Mutations in an antibody Fv against a DUF4397 protein

Our target is a DUF4397 domain-containing protein from Cytophagales, or possibly one domain of it: MKKNVLALVTLLAVVSCKDSNEVKPEDLGSYLIYTSLSASKFDQVEVKLDGKTVGLLSKPYLATTQQSVPPCGSETAGVVLNISRPVGSYSLDAVATLNGKQVTKWSSSVRFEVGSCKRTRLTSDL

The site takes in a short helix, parts of strands and several loops. Facing it is an antibody Fv, which starts as: VH: QITLKESGPTLVKPTQTLTLTCTFSGFSLSTDGGSDSWIRQPPGKALEWLALIDWQDNKANNPSLKSRLTVTKDTSKNQVVLTMTNMDPVDTATYYCARTHESPYFAYWGQGTLVTVSS VL: DIQMTQSPSSLSTSVGDRVTITCRASQGIDDFLAWYQQKPGKAPKLLIYENGMLKSGVASRFSGSGSGTDFTFTISSLQPEDVATYFCQQDLYLPVTFGQGTKLEIK

Predicted complex (target, then binder):
């Protein structure tokens, strides 16, 4: 529990954005993360923010003429991740695998804004 | 590499039916994913989206032209076909086919074909 | 239908200048906006998709920003090869609609 006091203070200063007395839900932005890869091209997409896994996708979100993107507030196991974070920029990394082998990866920066609902579509071209 | 090429008549008389074909190379239409659109551009004017067909054969037409447009897909020939009825001089434009694949933006375009509608 | 309105209609500026083009949607389109470059006699070329995502192989001097209804396309330092017409496009609603274009020239 007690590292040296300086290391704990430095950790609490990094976390003392947290010491501003907890992040309230209204202080968060949201991102929907999904893939448009064909189902036959992957078994899993592992999605990370700032190096930490935030979810796994096992099926694509397939656009239709009536609904081209997942609606805000939606979350569907293995299809649409709904991630909330405080305002700020985060490193988004994702890796698609097929039969245990990496087939595609993505790397970008995403910005969460208070009360916003943004979307990241993981696509095969680029 | 994926390429698209439009083919069809370059001169059409008013009231005739236009048939344009988009032929794909470097990609098979039998593969899952994506959609194919027809887009036109009158000389000096904005692009106008006409119609699409997606990988599941779902179709959509621009409502402003609804009954005039038919889009079909022939996977054995690797082709998408646009049919546009009752052509008029205002339909003179460069016609493009364009493809989205696993995203909704047009990353792949044909070179376009100018279709002139004139007596 | 979503009307996409670009401003300005044309722009003439010097090599090295910062260029800003705006696009306004008649209703909210989240971040589902693309920017294209078109040179005379050529098909449009996708530069930016989903508002701020730079397509692979596109120079880093191009960028996009905004959200909702108001979007901005920026060239940080204009180069001679950037002379073209630029279009925005929304893809959230059918029919897909394009802005009328902004013709960019060098003085």

On the target, keep in mind the stretches from Y34 to K41, T64 to V69 and C117 to L126. Binder residues carry HC or LC, for heavy or light chain, and target residues have no prefix. Numbering runs sequentially along each chain. Every structure and outcome here is a computer prediction, and none is a laboratory measurement.

We begin with HC Y105L and LC D30P. The starting design, our baseline, has no reliable pose, so we cannot say what the old residues touch. The predicted outcome is a less stable complex. The variant cannot be placed reliably either, leaving no contacts to explain the result.

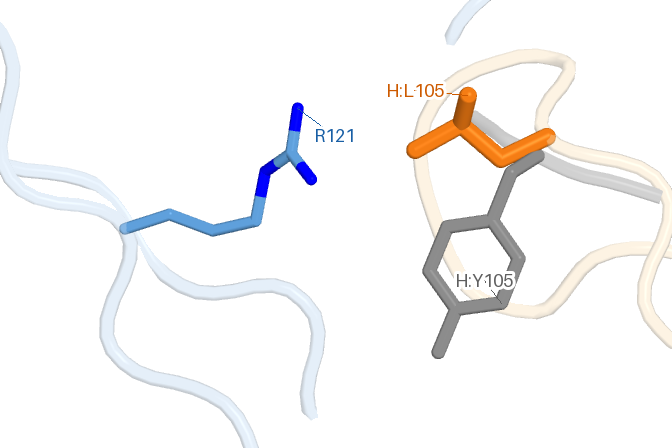
HC Y105L beside target R121, with the old binder laid onto the new pose, the old side chain gray, the new one orange and the target blue. Each close-up shows one of several predicted models, with close polar atoms joined by dashes; the text counts only contacts that most of the models share.

Next the binder is altered by HC E102D and LC Y49D, again with no known contacts to start from. Its modelled grip loosens. The pose remains uncertain, and we cannot divide the blame between the mutations.

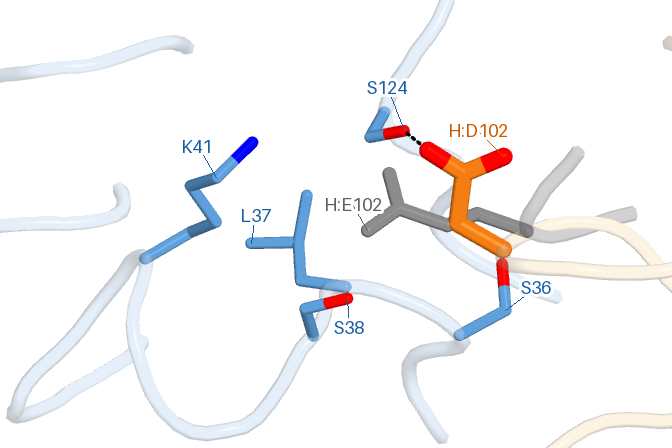
HC E102D with target S36, L37, S38, K41 and S124.

Now take LC L92G and LC L94Y, replacing two CDR-L3 leucines whose partners are likewise unknown. They leave the predicted hold far tighter than the baseline's, and a defined pose appears. The backbone of LC G92 hydrogen-bonds to S68, while LC Y94 lies against T64, T65 and S68. Glycine may let the loop approach closely, with tyrosine adding surface, though neither is tested alone. Both go into the new baseline.

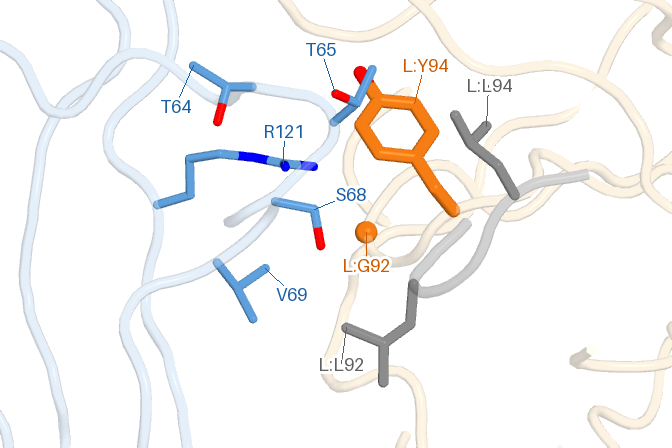
LC L92G and LC L94Y with target T64, T65, S68, V69 and R121.

Consider HC P104L with LC D30E. The proline, in CDR-H3, rests against R121. The aspartate, in CDR-L1, lies against R119, forming a salt bridge with it and a hydrogen bond to its backbone. In this variant, predicted recognition is poorer than in the baseline. The leucine finds no lasting partner, and the glutamate keeps the salt bridge but loses the backbone bond, a plausible cost. HC E102 also shifts from S38 and K41 toward L37 and S124.

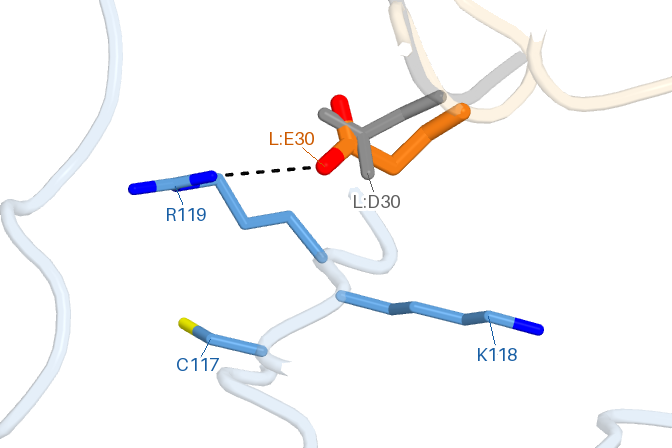
LC D30E with target C117, K118 and R119.

Pair HC P104L instead with LC Y94L, replacing the proline on R121 and the tyrosine on T64, T65 and S68. The computed stability of the complex is about unchanged. HC L104 again lacks a steady contact, HC E102 shifts similarly, and LC L94 trades the ring's packing for a backbone hydrogen bond to S68. Unless the mutations offset each other, neither old side chain seems essential. We keep the baseline.

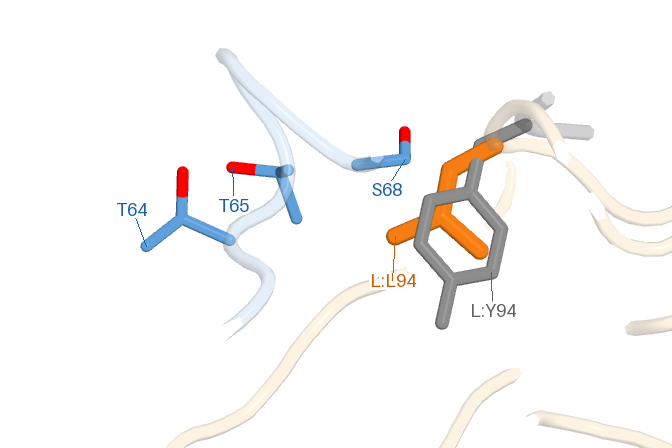
LC Y94L with target T64, T65 and S68.

Now we alter the binder by LC D30Y and LC Y94N, changing the aspartate paired with R119 and that same tyrosine. The predicted grip becomes far looser, and the pose is no longer dependable. Tyrosine cannot supply a salt bridge and asparagine offers less packing surface, so either loss could contribute.

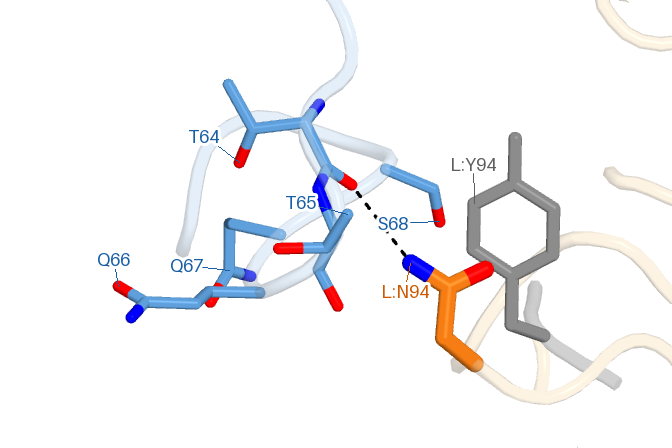
LC Y94N with the target stretch from T64 to S68.

What about LC E50V with LC G92K? The glutamate, in CDR-L2, forms a salt bridge with R121, and the glycine backbone bonds to S68. These mutations leave the modelled hold much weaker, with no clear placement on the target. Valine removes a countercharge, while lysine may crowd the loop and bring positive charge toward the target's arginines. We cannot separate those effects.

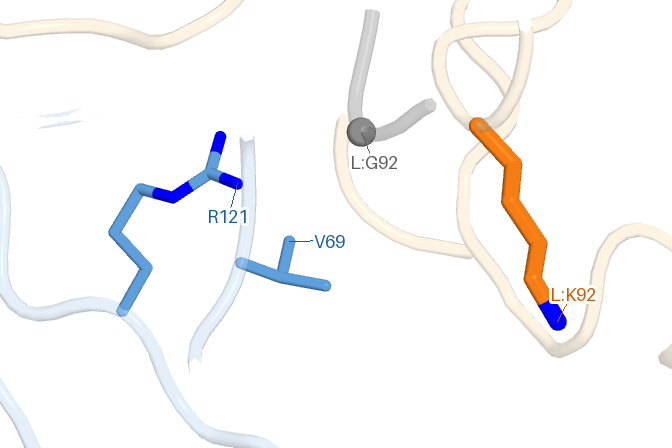
LC G92K with target V69 and R121.

LC K55Y changes a CDR-L2 lysine that leans on L126. Here computed recognition falls below the baseline's. Yet the tyrosine still meets L126, and LC Y93 gains a backbone hydrogen bond to S68, so the contacts do not explain the decline.

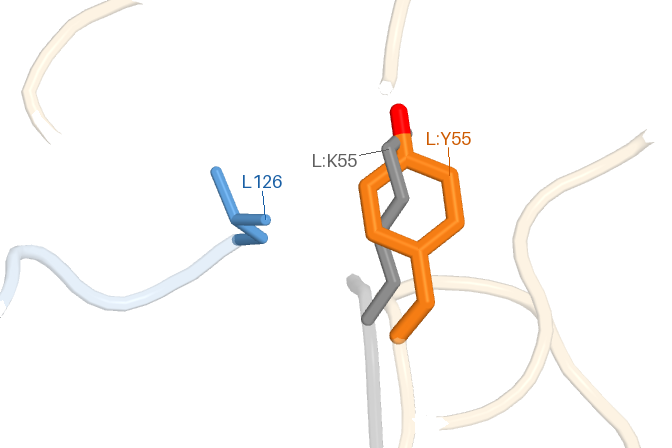
LC K55Y with target L126.

Now LC D30E by itself, lengthening the aspartate that engages both the charge and the backbone of R119. The mutation is predicted to destabilize the complex. The salt bridge survives, but the packing and the bond to the R119 backbone go, as does a backbone bond from HC E102 to T123. Since the charge is the same, reach probably matters: an extra methylene can carry the carboxylate past its hydrogen-bond partner.

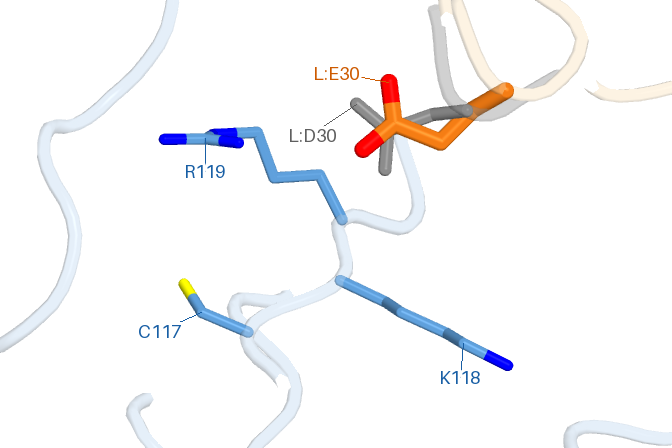
LC D30E beside target C117, K118 and R119.

Over in CDR-H2, HC W55Y replaces a tryptophan that sits against target L62. The expected grip stays about as it was. The smaller ring only grazes L62, and LC Y93 gains a backbone bond to S68. That packing at the edge of the site seems to matter little, and the baseline keeps its tryptophan.

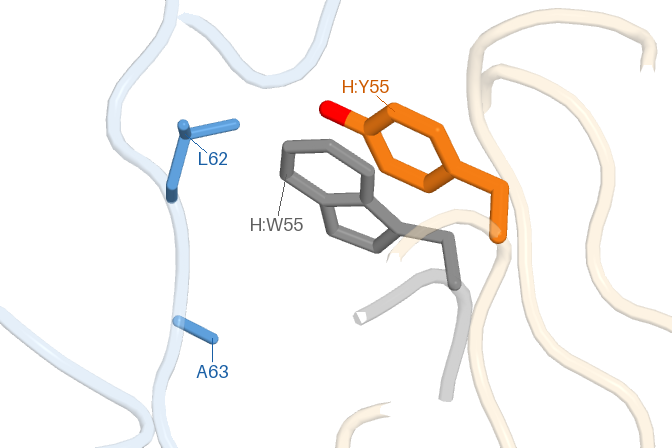
HC W55Y with target L62 and A63.

Next come HC P104F and LC F32L. The proline touches R121, and the CDR-L1 phenylalanine nestles among V69, R119 and R121. The pair leaves the predicted hold far looser, without a trustworthy pose. Aromatic faces suit the flat ends of arginines, so leucine may be a poor substitute, but the new ring at HC 104 could also crowd R121.

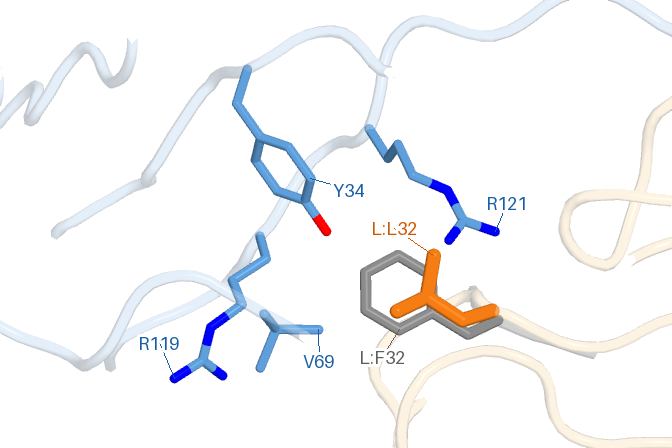
LC F32L with target Y34, V69, R119 and R121.

Take HC D32E with HC S103N. The CDR-H1 aspartate just brushes S38, and the CDR-H3 serine contacts L126. In this variant, predicted recognition improves on the baseline. HC E32 lies against S38 and A39, hydrogen-bonding to the backbones of A39 and S40 and to the S40 side chain. HC N103 keeps L126 and adds hydrogen bonds with S124. HC A107 also meets L126, and the LC Y93 backbone bonds to S68. The longer acid plausibly reaches the free amides at the start of the helix, though either mutation could account for the gain. Both are carried forward.

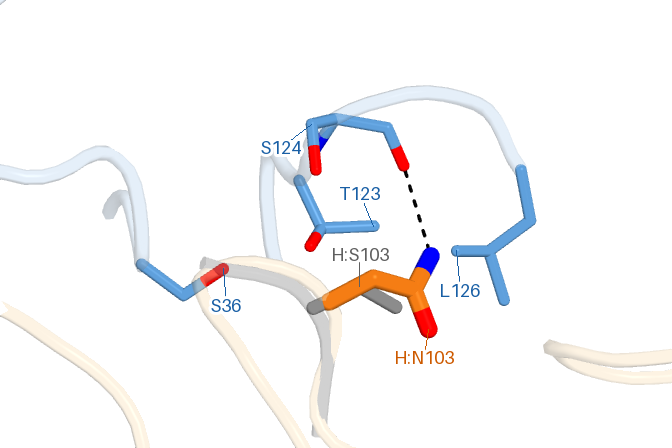
HC S103N with target S36, T123, S124 and L126.

HC Y105A removes a CDR-H3 tyrosine that hydrogen-bonds to R121. The computed outcome is a more stable complex. Alanine hardly reaches L126, but the LC D91 backbone now bonds to R121 and LC E50 settles against T123, while LC Y93 loses its bond to S68. Perhaps a small residue lets the light chain close in. Leucine here was bulkier and came with another mutation on a different baseline, so it does not contradict that reading. Alanine joins the baseline.

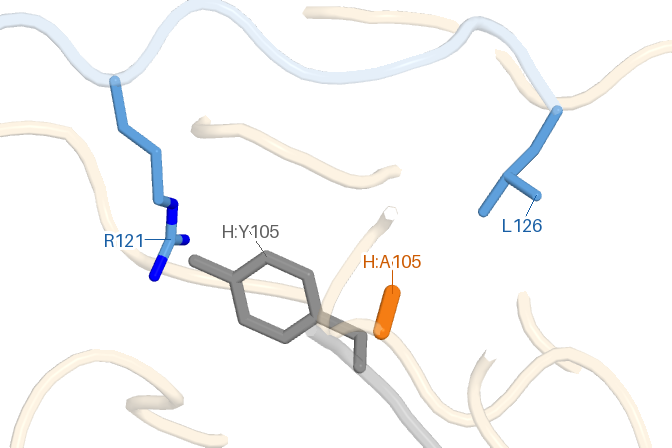
HC Y105A with target R121 and L126.

The binder is then altered by LC L54V, at a CDR-L2 leucine in marginal contact with L126. Its predicted grip is essentially the same. Valine is just as peripheral, which likely explains the indifference, and we retain leucine.

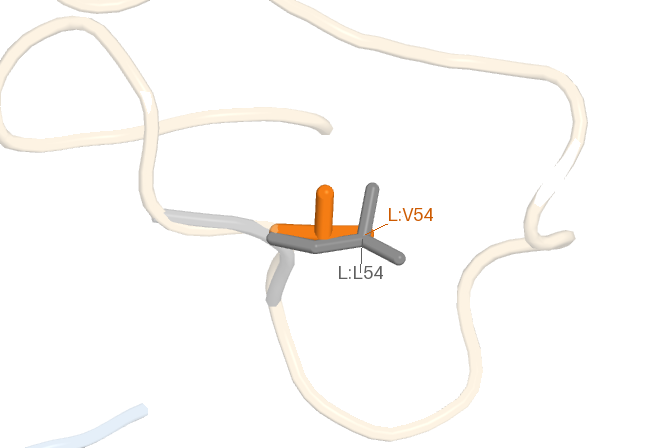
LC L54V, with no target residue near enough to draw.

HC E102L replaces a CDR-H3 glutamate that lies along L37 and S38, hydrogen-bonds to S36 and S38, and forms a salt bridge with K41. It leaves the modelled hold far looser than the baseline's. Leucine keeps the backbone bond to S36 and touches S36 and S38, but the salt bridge and the bonds to S38 vanish. HC E32 also loses its bonds to the A39 and S40 backbones, suggesting that the HC E102 carboxylate steadies this whole polar patch.

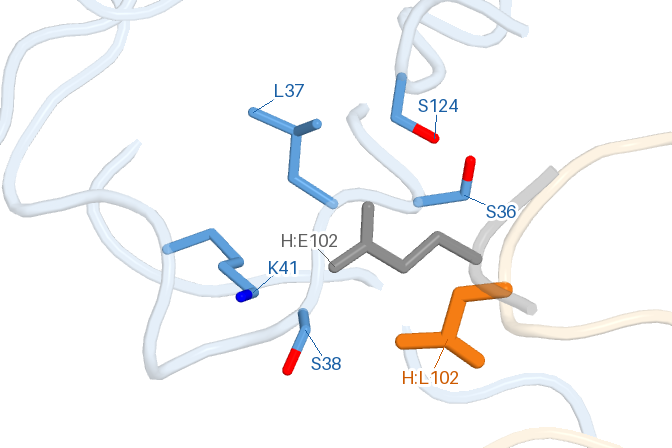
HC E102L with target S36, L37, S38, K41 and S124.

The best design of the series therefore carries HC D32E, HC S103N, HC Y105A, LC L92G and LC L94Y. It has a well-defined modelled interface and is predicted to bind far better than the start. Its sequence is: VH: QITLKESGPTLVKPTQTLTLTCTFSGFSLSTEGGSDSWIRQPPGKALEWLALIDWQDNKANNPSLKSRLTVTKDTSKNQVVLTMTNMDPVDTATYYCARTHENPAFAYWGQGTLVTVSS VL: DIQMTQSPSSLSTSVGDRVTITCRASQGIDDFLAWYQQKPGKAPKLLIYENGMLKSGVASRFSGSGSGTDFTFTISSLQPEDVATYFCQQDGYYPVTFGQGTKLEIK

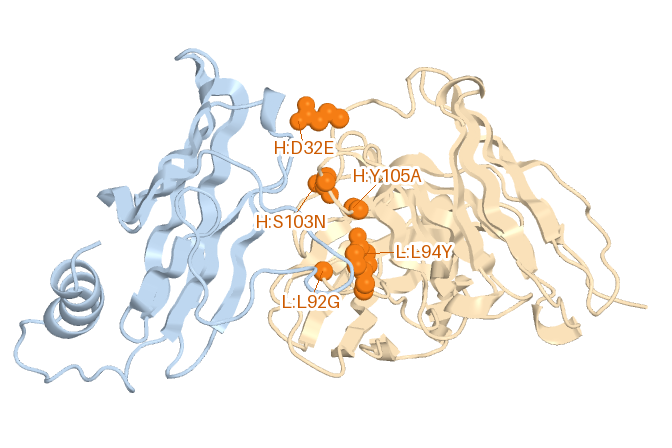
The whole final complex, with the target pale blue, the binder pale orange and side chains that differ from the start as orange spheres.

So what does this target want? The predictions favor acids of suitable length facing its basic residues: glutamate at HC 102 for K41, aspartate at LC 30 for R119, and LC E50 and LC D91 around R121. Single mutations support the first two, while LC E50 is changed only in a pair and LC D91 never. The favored design also offers hydrogen bonds to exposed target backbone, from glutamate at HC 32 to the helix and from asparagine at HC 103 to S124.

Around those polar contacts, the predictions favor a small residue at HC 105 and, on evidence from paired mutations, glycine at LC 92 and an aromatic ring at LC 32. LC 94 appears to accept tyrosine or leucine, and LC Y49, LC K55 and HC A107 gather around L126. The conservative swaps at HC 55 and LC 54 change little. What the predictions discourage is replacing the interface acids with uncharged side chains, lengthening LC D30, putting tyrosine at LC 55 and, less certainly, adding a bulky ring or a positive charge near R121.